The binder covers a surface of helices, loops and strands where aromatic and aliphatic side chains lie among charged ones. This surface belongs to the target, a YprB ribonuclease H-like domain-containing protein from unclassified Elusimicrobiota, of which the sequence here may be a single domain.

Target: MGDDSTKFSKLTPGTTAGDTAYLDIETNWDRQITVIGIHHEVRGTVQLVRPHITREGLLSALEGIGRIVTYGGATFDLPCIHRALGVDLKLRYMHLDLQYPCRKKNLKGGLKRVEVLLGIHRDSEGMTGLDALRLWQEYEAGSQEALEALLRYNRDDIENLPIIERKVAAHTP

Starting minibinder, 72 residues: DLSEWGFSEEELESVREFDAAMLKFDRLLEKIIEEYSDDPEIKRKAQALLFTRKDNADEFMDEFVALILSIQ

Here is the predicted structure of the unmutated complex.
Amino acid sequence: MGDDSTKFSKLTPGTTAGDTAYLDIETNWDRQITVIGIHHEVRGTVQLVRPHITREGLLSALEGIGRIVTYGGATFDLPCIHRALGVDLKLRYMHLDLQYPCRKKNLKGGLKRVEVLLGIHRDSEGMTGLDALRLWQEYEAGSQEALEALLRYNRDDIENLPIIERKVAAHTP
Amino acid sequence: DLSEWGFSEEELESVREFDAAMLKFDRLLEKIIEEYSDDPEIKRKAQALLFTRKDNADEFMDEFVALILSIQ
Repeated sequence: MGDDSTKFSKLTPGTTAGDTAYLDIETNWDRQITVIGIHHEVRGTVQLVRPHITREGLLSALEGIGRIVTYGGATFDLPCIHRALGVDLKLRYMHLDLQYPCRKKNLKGGLKRVEVLLGIHRDSEGMTGLDALRLWQEYEAGSQEALEALLRYNRDDIENLPIIERKVAAHTP
Repeated sequence: DLSEWGFSEEELESVREFDAAMLKFDRLLEKIIEEYSDDPEIKRKAQALLFTRKDNADEFMDEFVALILSIQ
């Protein structure tokens, strides 16, 4: 009876790239979540934006996913989501924090430095998490252009994660 | 899921210890933010450290110690 693999596909660790969600959040200065970005290489990118971030919206965006990949999310993104929405994603999904594979291969210094070391280019160079904080403040002050820039920054981060994952897997220290 | 990346059990324990320590630093920074809520310079520095750790964990400890010394 019953191959249980389809029943547990969204809870099954280490499957294909099609089962992986690449996740990154943005916050304001008080660490309230402003954006949750979720990238799936087949389905595309979904960005949940404050005040429309809900537990149900997050879980819907992650439907059918077996694995979540982040950079630095074990100690920042996932705890923030748990605090804000009451969902402990580490208990529901396999989680890979690319920070540790990168560091094991001597790829250190933060996400932007790791991208440089791996030869990954982004057009929106020079932006940091502190710039993301400033852009949200500008959006709250009325700048729709700032929100668009923040969303682009977040999208670049999550869409680069699968590239980083593949390159670090092949990297020889 | 780090076992697929060649992490030994000893290395996995080190990762768990590192994660726990980082979360403890977050709690300490949150306490500083609350304790010094009426001092915007200290509050902002502590808030920035919560983000600096994600962007550049290697420099976090030096900046954290500098903050602690500045409020003593």

At the outset, the binder's N-terminal loop and first helix lie around target Y100 and P101, and that helix continues past target T75. The second helix faces target W29, R31 and F76, and the third reaches target R103. Each candidate changes only the binder and is compared with the parent, the best design so far. All structures and effects come from comparing computer-predicted complexes, and none is measured.

The predicted effect of D19E with L23A, both in the first helix, is favorable. The longer glutamate keeps the hydrogen bond to target Y100 and the contact with T75, and now also rests against target A74 and the Y100 side chain. Alanine gives up the leucine's contacts with target T75 and P79. Extra reach at position 19 may account for the gain, although neither change is tested alone. Both pass into the new parent.

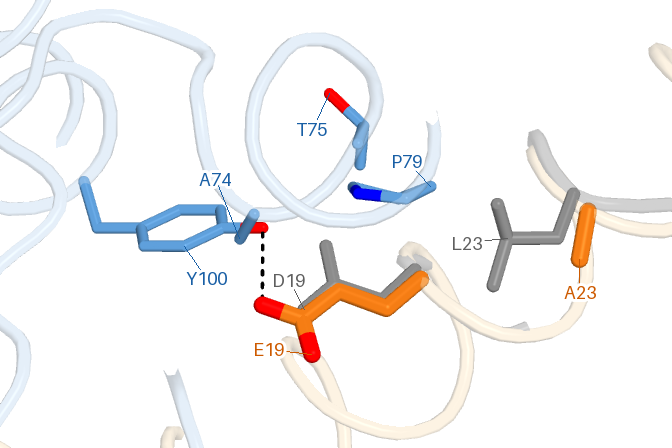
D19E and L23A beside target A74, T75, P79 and Y100, with old side chains in gray, new ones in orange and target residues in blue. In every panel, a dashed line is a polar contact in that particular model; the text goes by what most predictions agree on, which may be fewer bonds.

If the binder takes on A48I, its engagement with the target will likely be preserved. In the second helix, alanine already meets target W29, and isoleucine extends to target L130 as well. Binder F51 meanwhile loses touch with target F76, which may offset the added hydrophobic contact. The parent stands.

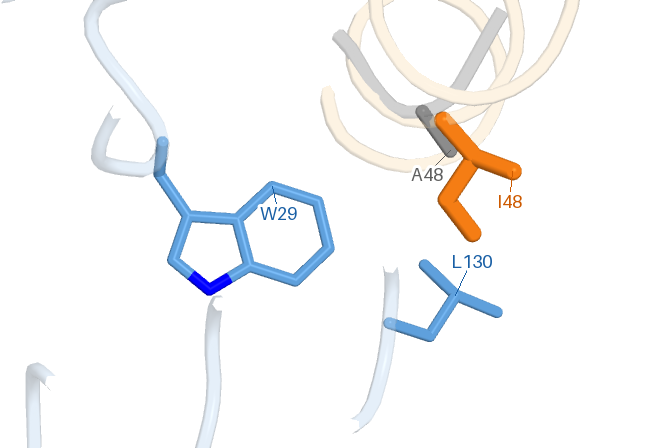
A48I with target W29 and L130.

If we introduce D1H, M22Y and A48V, we can expect looser binding. The N-terminal histidine settles against target M94, which aspartate only grazes, while the larger residues at 22 and 48 simply retain target T75 and W29, respectively. Binder E19 gains a salt bridge to target K90, and binder E30 loses one to target R83. The decline cannot be assigned to any one change, and the set is dropped.

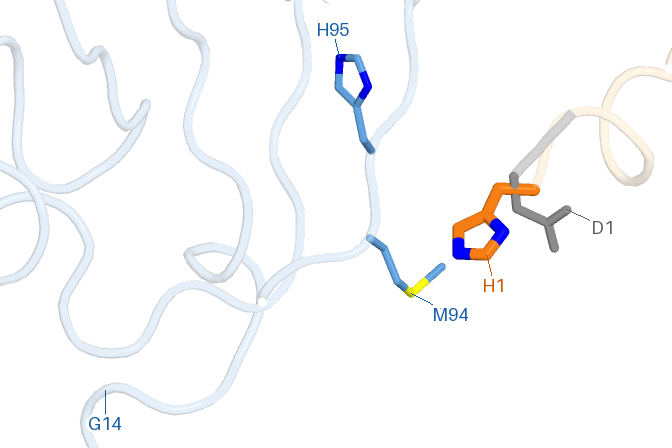
D1H near target G14, M94 and H95.

With E30V and D55K in place, the model suggests weaker binding. Valine removes the first helix's salt bridges to target R31 and R83. Lysine, in the second helix, trades a hydrogen bond to the target G129 backbone for one between its own backbone and that of target G110. Both changes make the binder more positive near basic target residues, a plausible cost, and neither is kept.

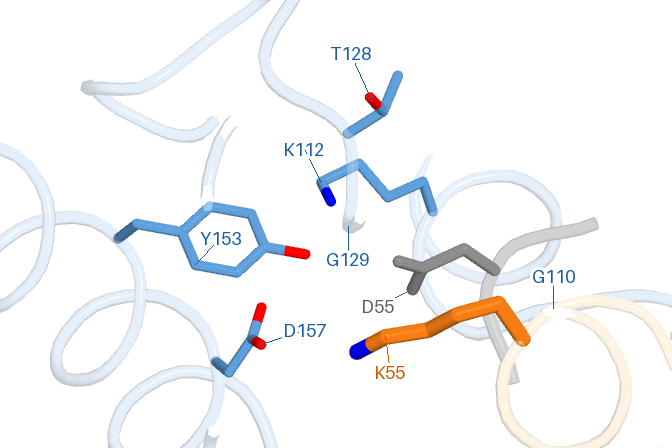
D55K among target G110, K112, T128, G129, Y153 and D157.

V15Y appears detrimental to predicted binding. Valine and tyrosine both lie against target Y100 from the first helix, so the ring brings no new partner, and binder F51 slips away from target F76. The space beside Y100 may suit a compact side chain better, and valine stays.

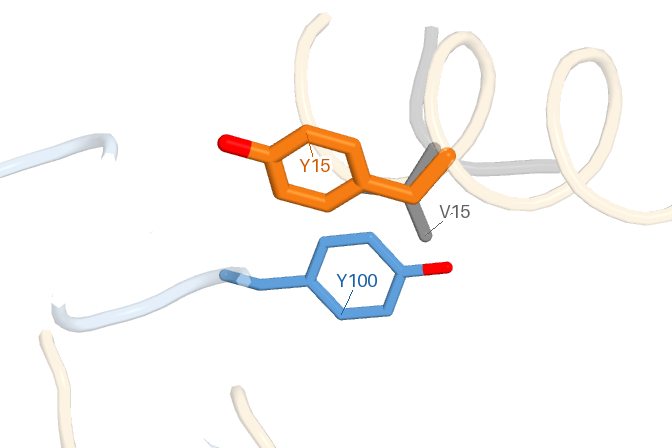
V15Y next to target Y100.

The computed effect of E4G, Q47K and F51H is neutral. Glycine removes a marginal contact between the N-terminal loop and target P13. In the second helix, lysine remains against target W29 but exchanges a hydrogen bond to its backbone for a salt bridge with target D30. Histidine loses the phenylalanine's contact with target F76 while hydrogen bonding to target T27 and the N28 backbone. Polar gains may balance the losses, and the parent is retained.

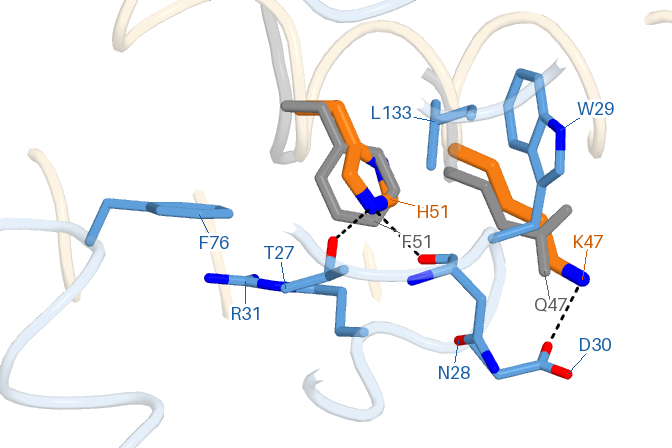
F51H and Q47K with target T27, N28, W29, D30, R31, F76 and L133.

If the binder takes on V15T, F18D and M22I, its engagement will likely be severely impaired. In the parent, these first-helix positions cover target Y100 and T75, with F18 touching both. The candidate cannot be placed reliably on the target, so its contacts are unknown. Putting a charge in place of the phenylalanine is a likely cause, but it is not isolated, and all three changes are discarded.

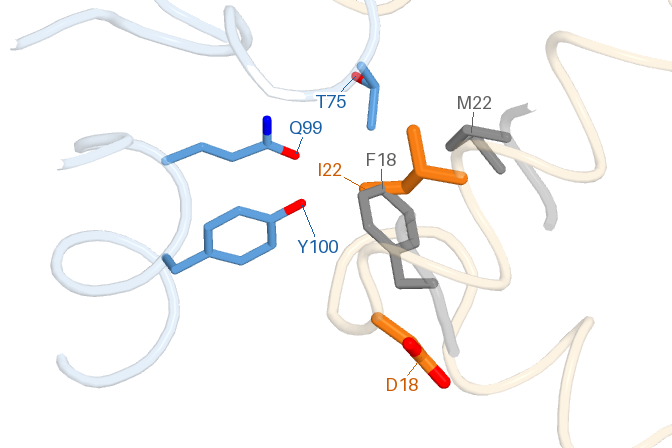
F18D and M22I near target T75, Q99 and Y100.

If we introduce M22V, Q47K and F51N, we can expect steady binding. Valine maintains the methionine's contact with target T75, and lysine again pairs with target D30. Asparagine gives up target F76 and L133 but hydrogen bonds to target T27 and the W29 backbone, while binder E30 loses its salt bridges. A polar residue at 51 thus seems tolerable in this company, without displacing the parent.

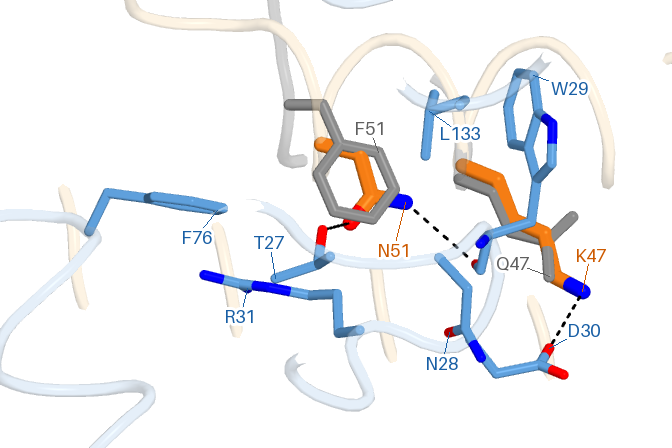
F51N and Q47K with target T27, N28, W29, D30, R31, F76 and L133.

With F51L alone, the binder is predicted to bind better. Leucine touches the same target residues as phenylalanine, namely W29, R31, F76 and L133, and neighboring binder T52 now meets target G129. The gain comes despite loss of the bridge from binder E30 to target R83. A smaller, branched hydrophobic side chain may let the second helix seat more snugly, and this candidate becomes the parent.

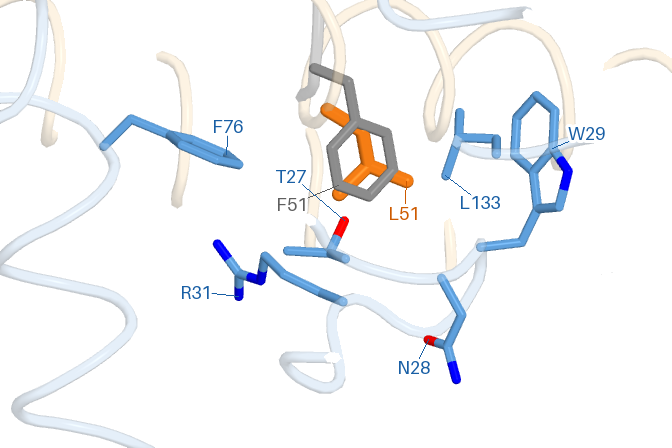
F51L among target T27, N28, W29, R31, F76 and L133.

E19F, R44P and A48F together appear highly detrimental to predicted binding. In the parent, E19 hydrogen bonds to target Y100, while R44 and A48 lie against target W29. No dependable arrangement of the new complex emerges. Phenylalanine cannot make that hydrogen bond, proline can distort the second helix, and a ring at 48 may crowd W29. Any of these could contribute, and none is carried forward.

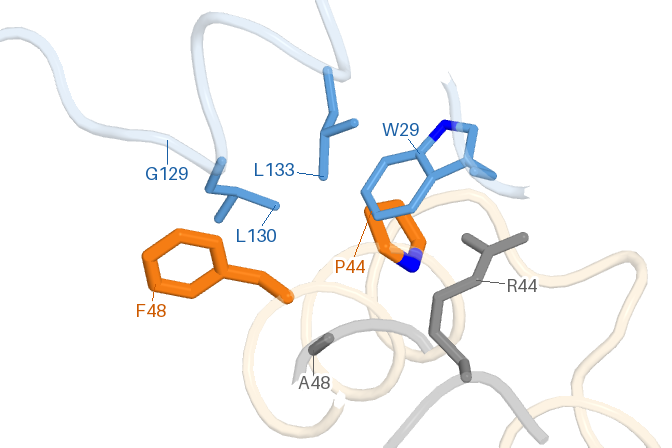
A48F and R44P near target W29, G129, L130 and L133.

The modelled effect of R44L with L50R, both in the second helix, is neutral. Leucine preserves the contact with target W29. Arginine at 50 still lies against target R31 but brings positive charge close to both R31 and R83. Salt bridges form from binder D26 to R31 and from binder E30 to R83, perhaps compensating, although E30 lets go of R31. The parent is unchanged.

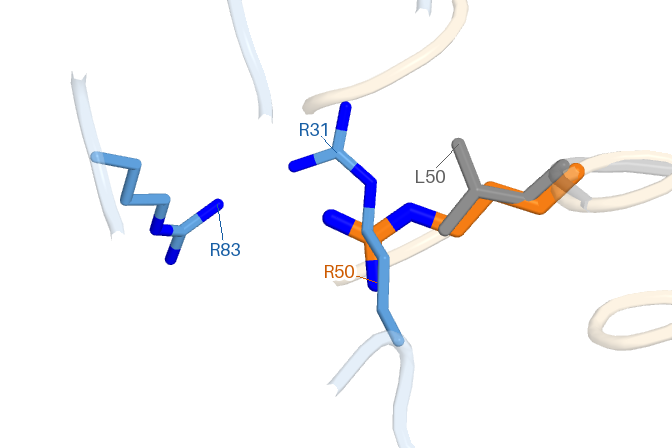
L50R beside target R31 and R83.

If the binder takes on L51Q, its engagement will likely be impaired. Glutamine hydrogen bonds to target T27 and stays against L133, but abandons target W29, R31 and F76. The new bond apparently fails to repay the leucine's lost packing. The earlier polar residues here only match phenylalanine, and do so alongside other changes. Leucine is kept.

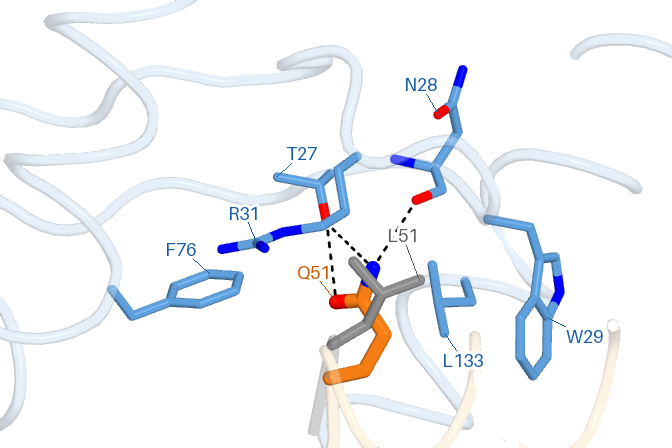
L51Q among target T27, N28, W29, R31, F76 and L133.

If we introduce Q47E, the prediction is for unchanged binding. Glutamate still rests against target W29 but lacks the amide that donates a hydrogen bond to its backbone. That bond therefore seems dispensable, as the lysine candidates also suggest. The parent keeps its glutamine.

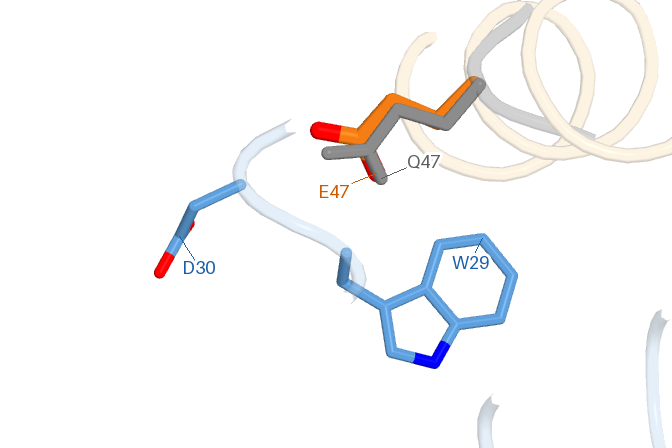
Q47E beside target W29 and D30.

With Q47H in place, the binder is expected to bind worse. Histidine preserves the hydrogen bond and the contact with target W29, and adds target R31, while binder A48 loses W29. The rigid ring may fit less easily than flexible glutamine, glutamate or lysine, though the contacts explain the decline poorly. The change is dropped.

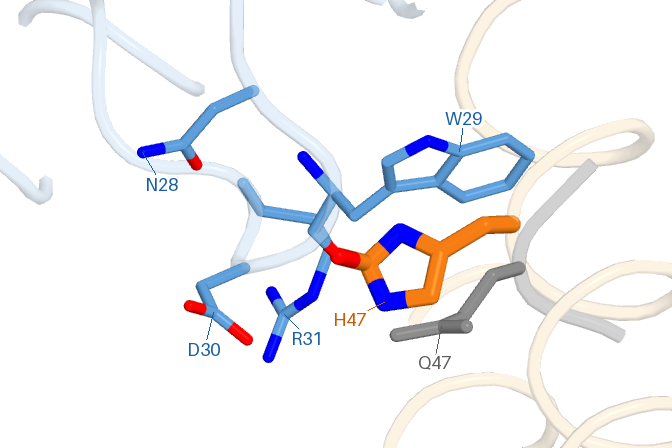
Q47H with target N28, W29, D30 and R31.

V15L, F18M and L51M appear jointly unfavorable in the model. The first two keep their partners, target Y100 for position 15 and target T75 and Y100 for position 18. Methionine at 51 retains only target R31, losing W29, F76 and L133. This is the most visible loss and hints that shape matters as well as hydrophobicity, but the other changes may share the cost. The parent remains.

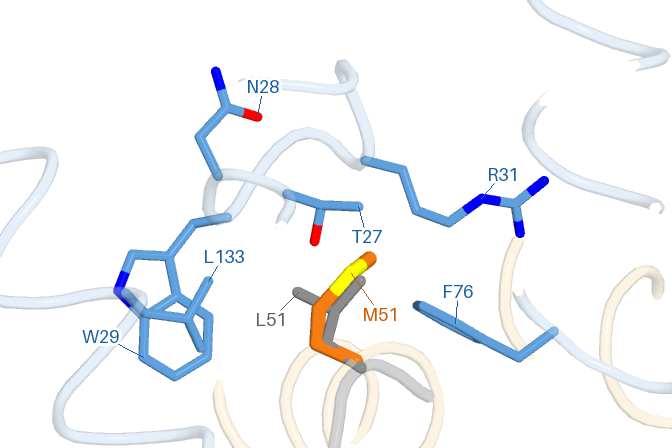
L51M among target T27, N28, W29, R31, F76 and L133.

The predicted effect of D26A, L28I and A48I is favorable. In the first helix, alanine removes an aspartate that only brushes target T75, and position 28 makes no lasting target contact before or after. Isoleucine at 48 again spans target W29 and L130. Binder E30 regains target R83 and binder R53 meets target F76, which binder L51 relinquishes. Since A48I alone is neutral in an earlier parent, the credit goes to the combination, and all three enter the new parent.

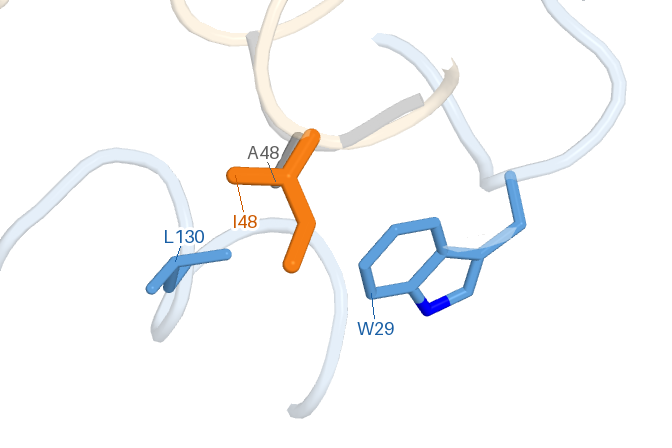
A48I against target W29 and L130.

If the binder takes on D1S, E4R and I48E, its engagement will likely be preserved. Serine only skims target M94, and neither residue at position 4 holds on to the target. Glutamate at 48 keeps the contacts with target W29 and L130, presumably through the nonpolar part of its side chain. These positions seem permissive, and the parent stands.

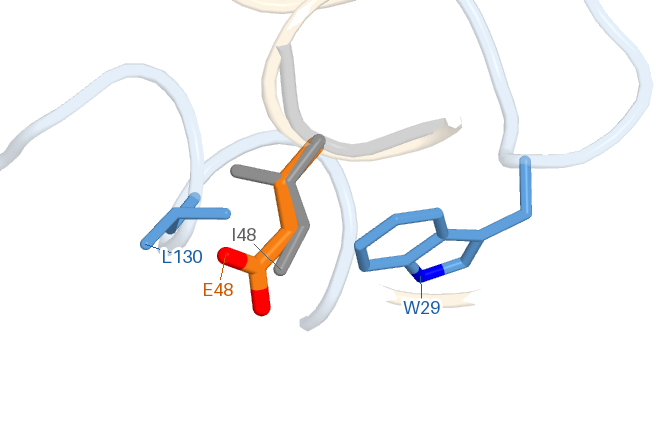
I48E against target W29 and L130.

If we introduce E19A, E30Q and R53F, we can expect much looser binding. Alanine cannot reproduce the hydrogen bond from E19 to target Y100, and glutamine lacks the charge that pairs E30 with target R31 and R83. Phenylalanine cannot replace the hydrogen bond from R53, in the second helix, to the target T75 backbone. The model finds no trustworthy placement, so the individual costs remain unknown, and the candidate is set aside.

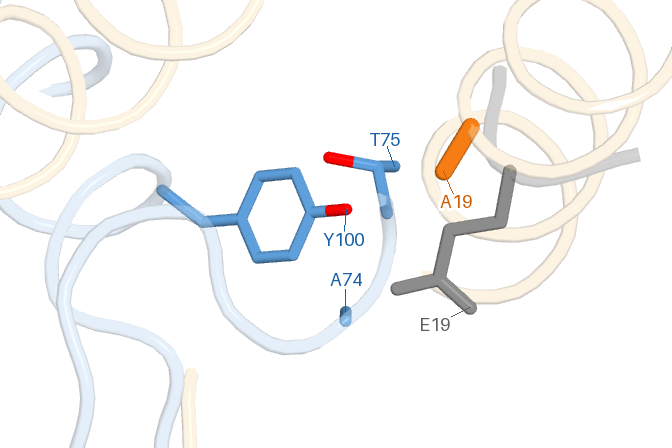
E19A, laid onto the parent's pose, near target A74, T75 and Y100.

The best design overall carries D19E, L23A, D26A, L28I, A48I and F51L. Its interface is modelled with confidence, and its predicted binding is far better than that of the starting design.

Final sequence: DLSEWGFSEEELESVREFEAAMAKFARILEKIIEEYSDDPEIKRKAQILLLTRKDNADEFMDEFVALILSIQ

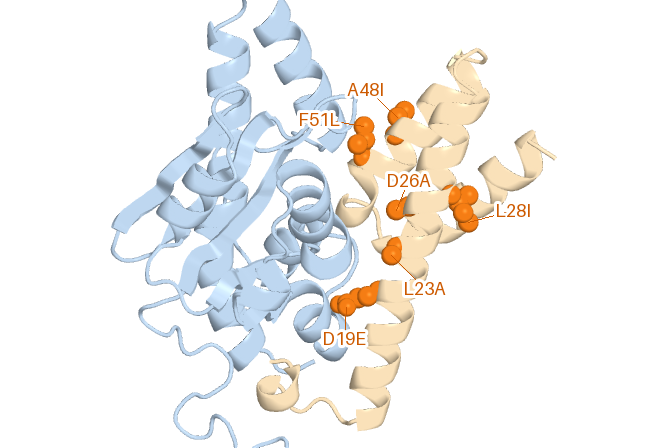
The whole final complex, with the target in pale blue, the binder in pale orange and the side chains that differ from the start as orange spheres.

The predictions favor a binder that covers two aromatic patches on this target. Around target Y100 and P101, binder L2, W5 and F7, which no candidate alters, join a compact V15 and an aromatic F18 in a hydrophobic cover, with E19 hydrogen bonding to Y100. Around target W29 and L133, leucine is the preferred residue at binder position 51, supported by a flexible side chain at 47 and one at 48 long enough to reach target L130.

Polar contacts complete the modelled interface. Binder E11, E30 and D58 meet basic target residues, K54 pairs with target D24 and D77, and R53 and D55 hydrogen bond to the target backbone, although none of these is tested alone. The predictions disfavor tyrosine at 15, histidine at 47 and glutamine at 51. They also warn, on the evidence of combined changes, against a charge at 18, proline in the second helix, and removing the polar groups at 19, 30 and 53.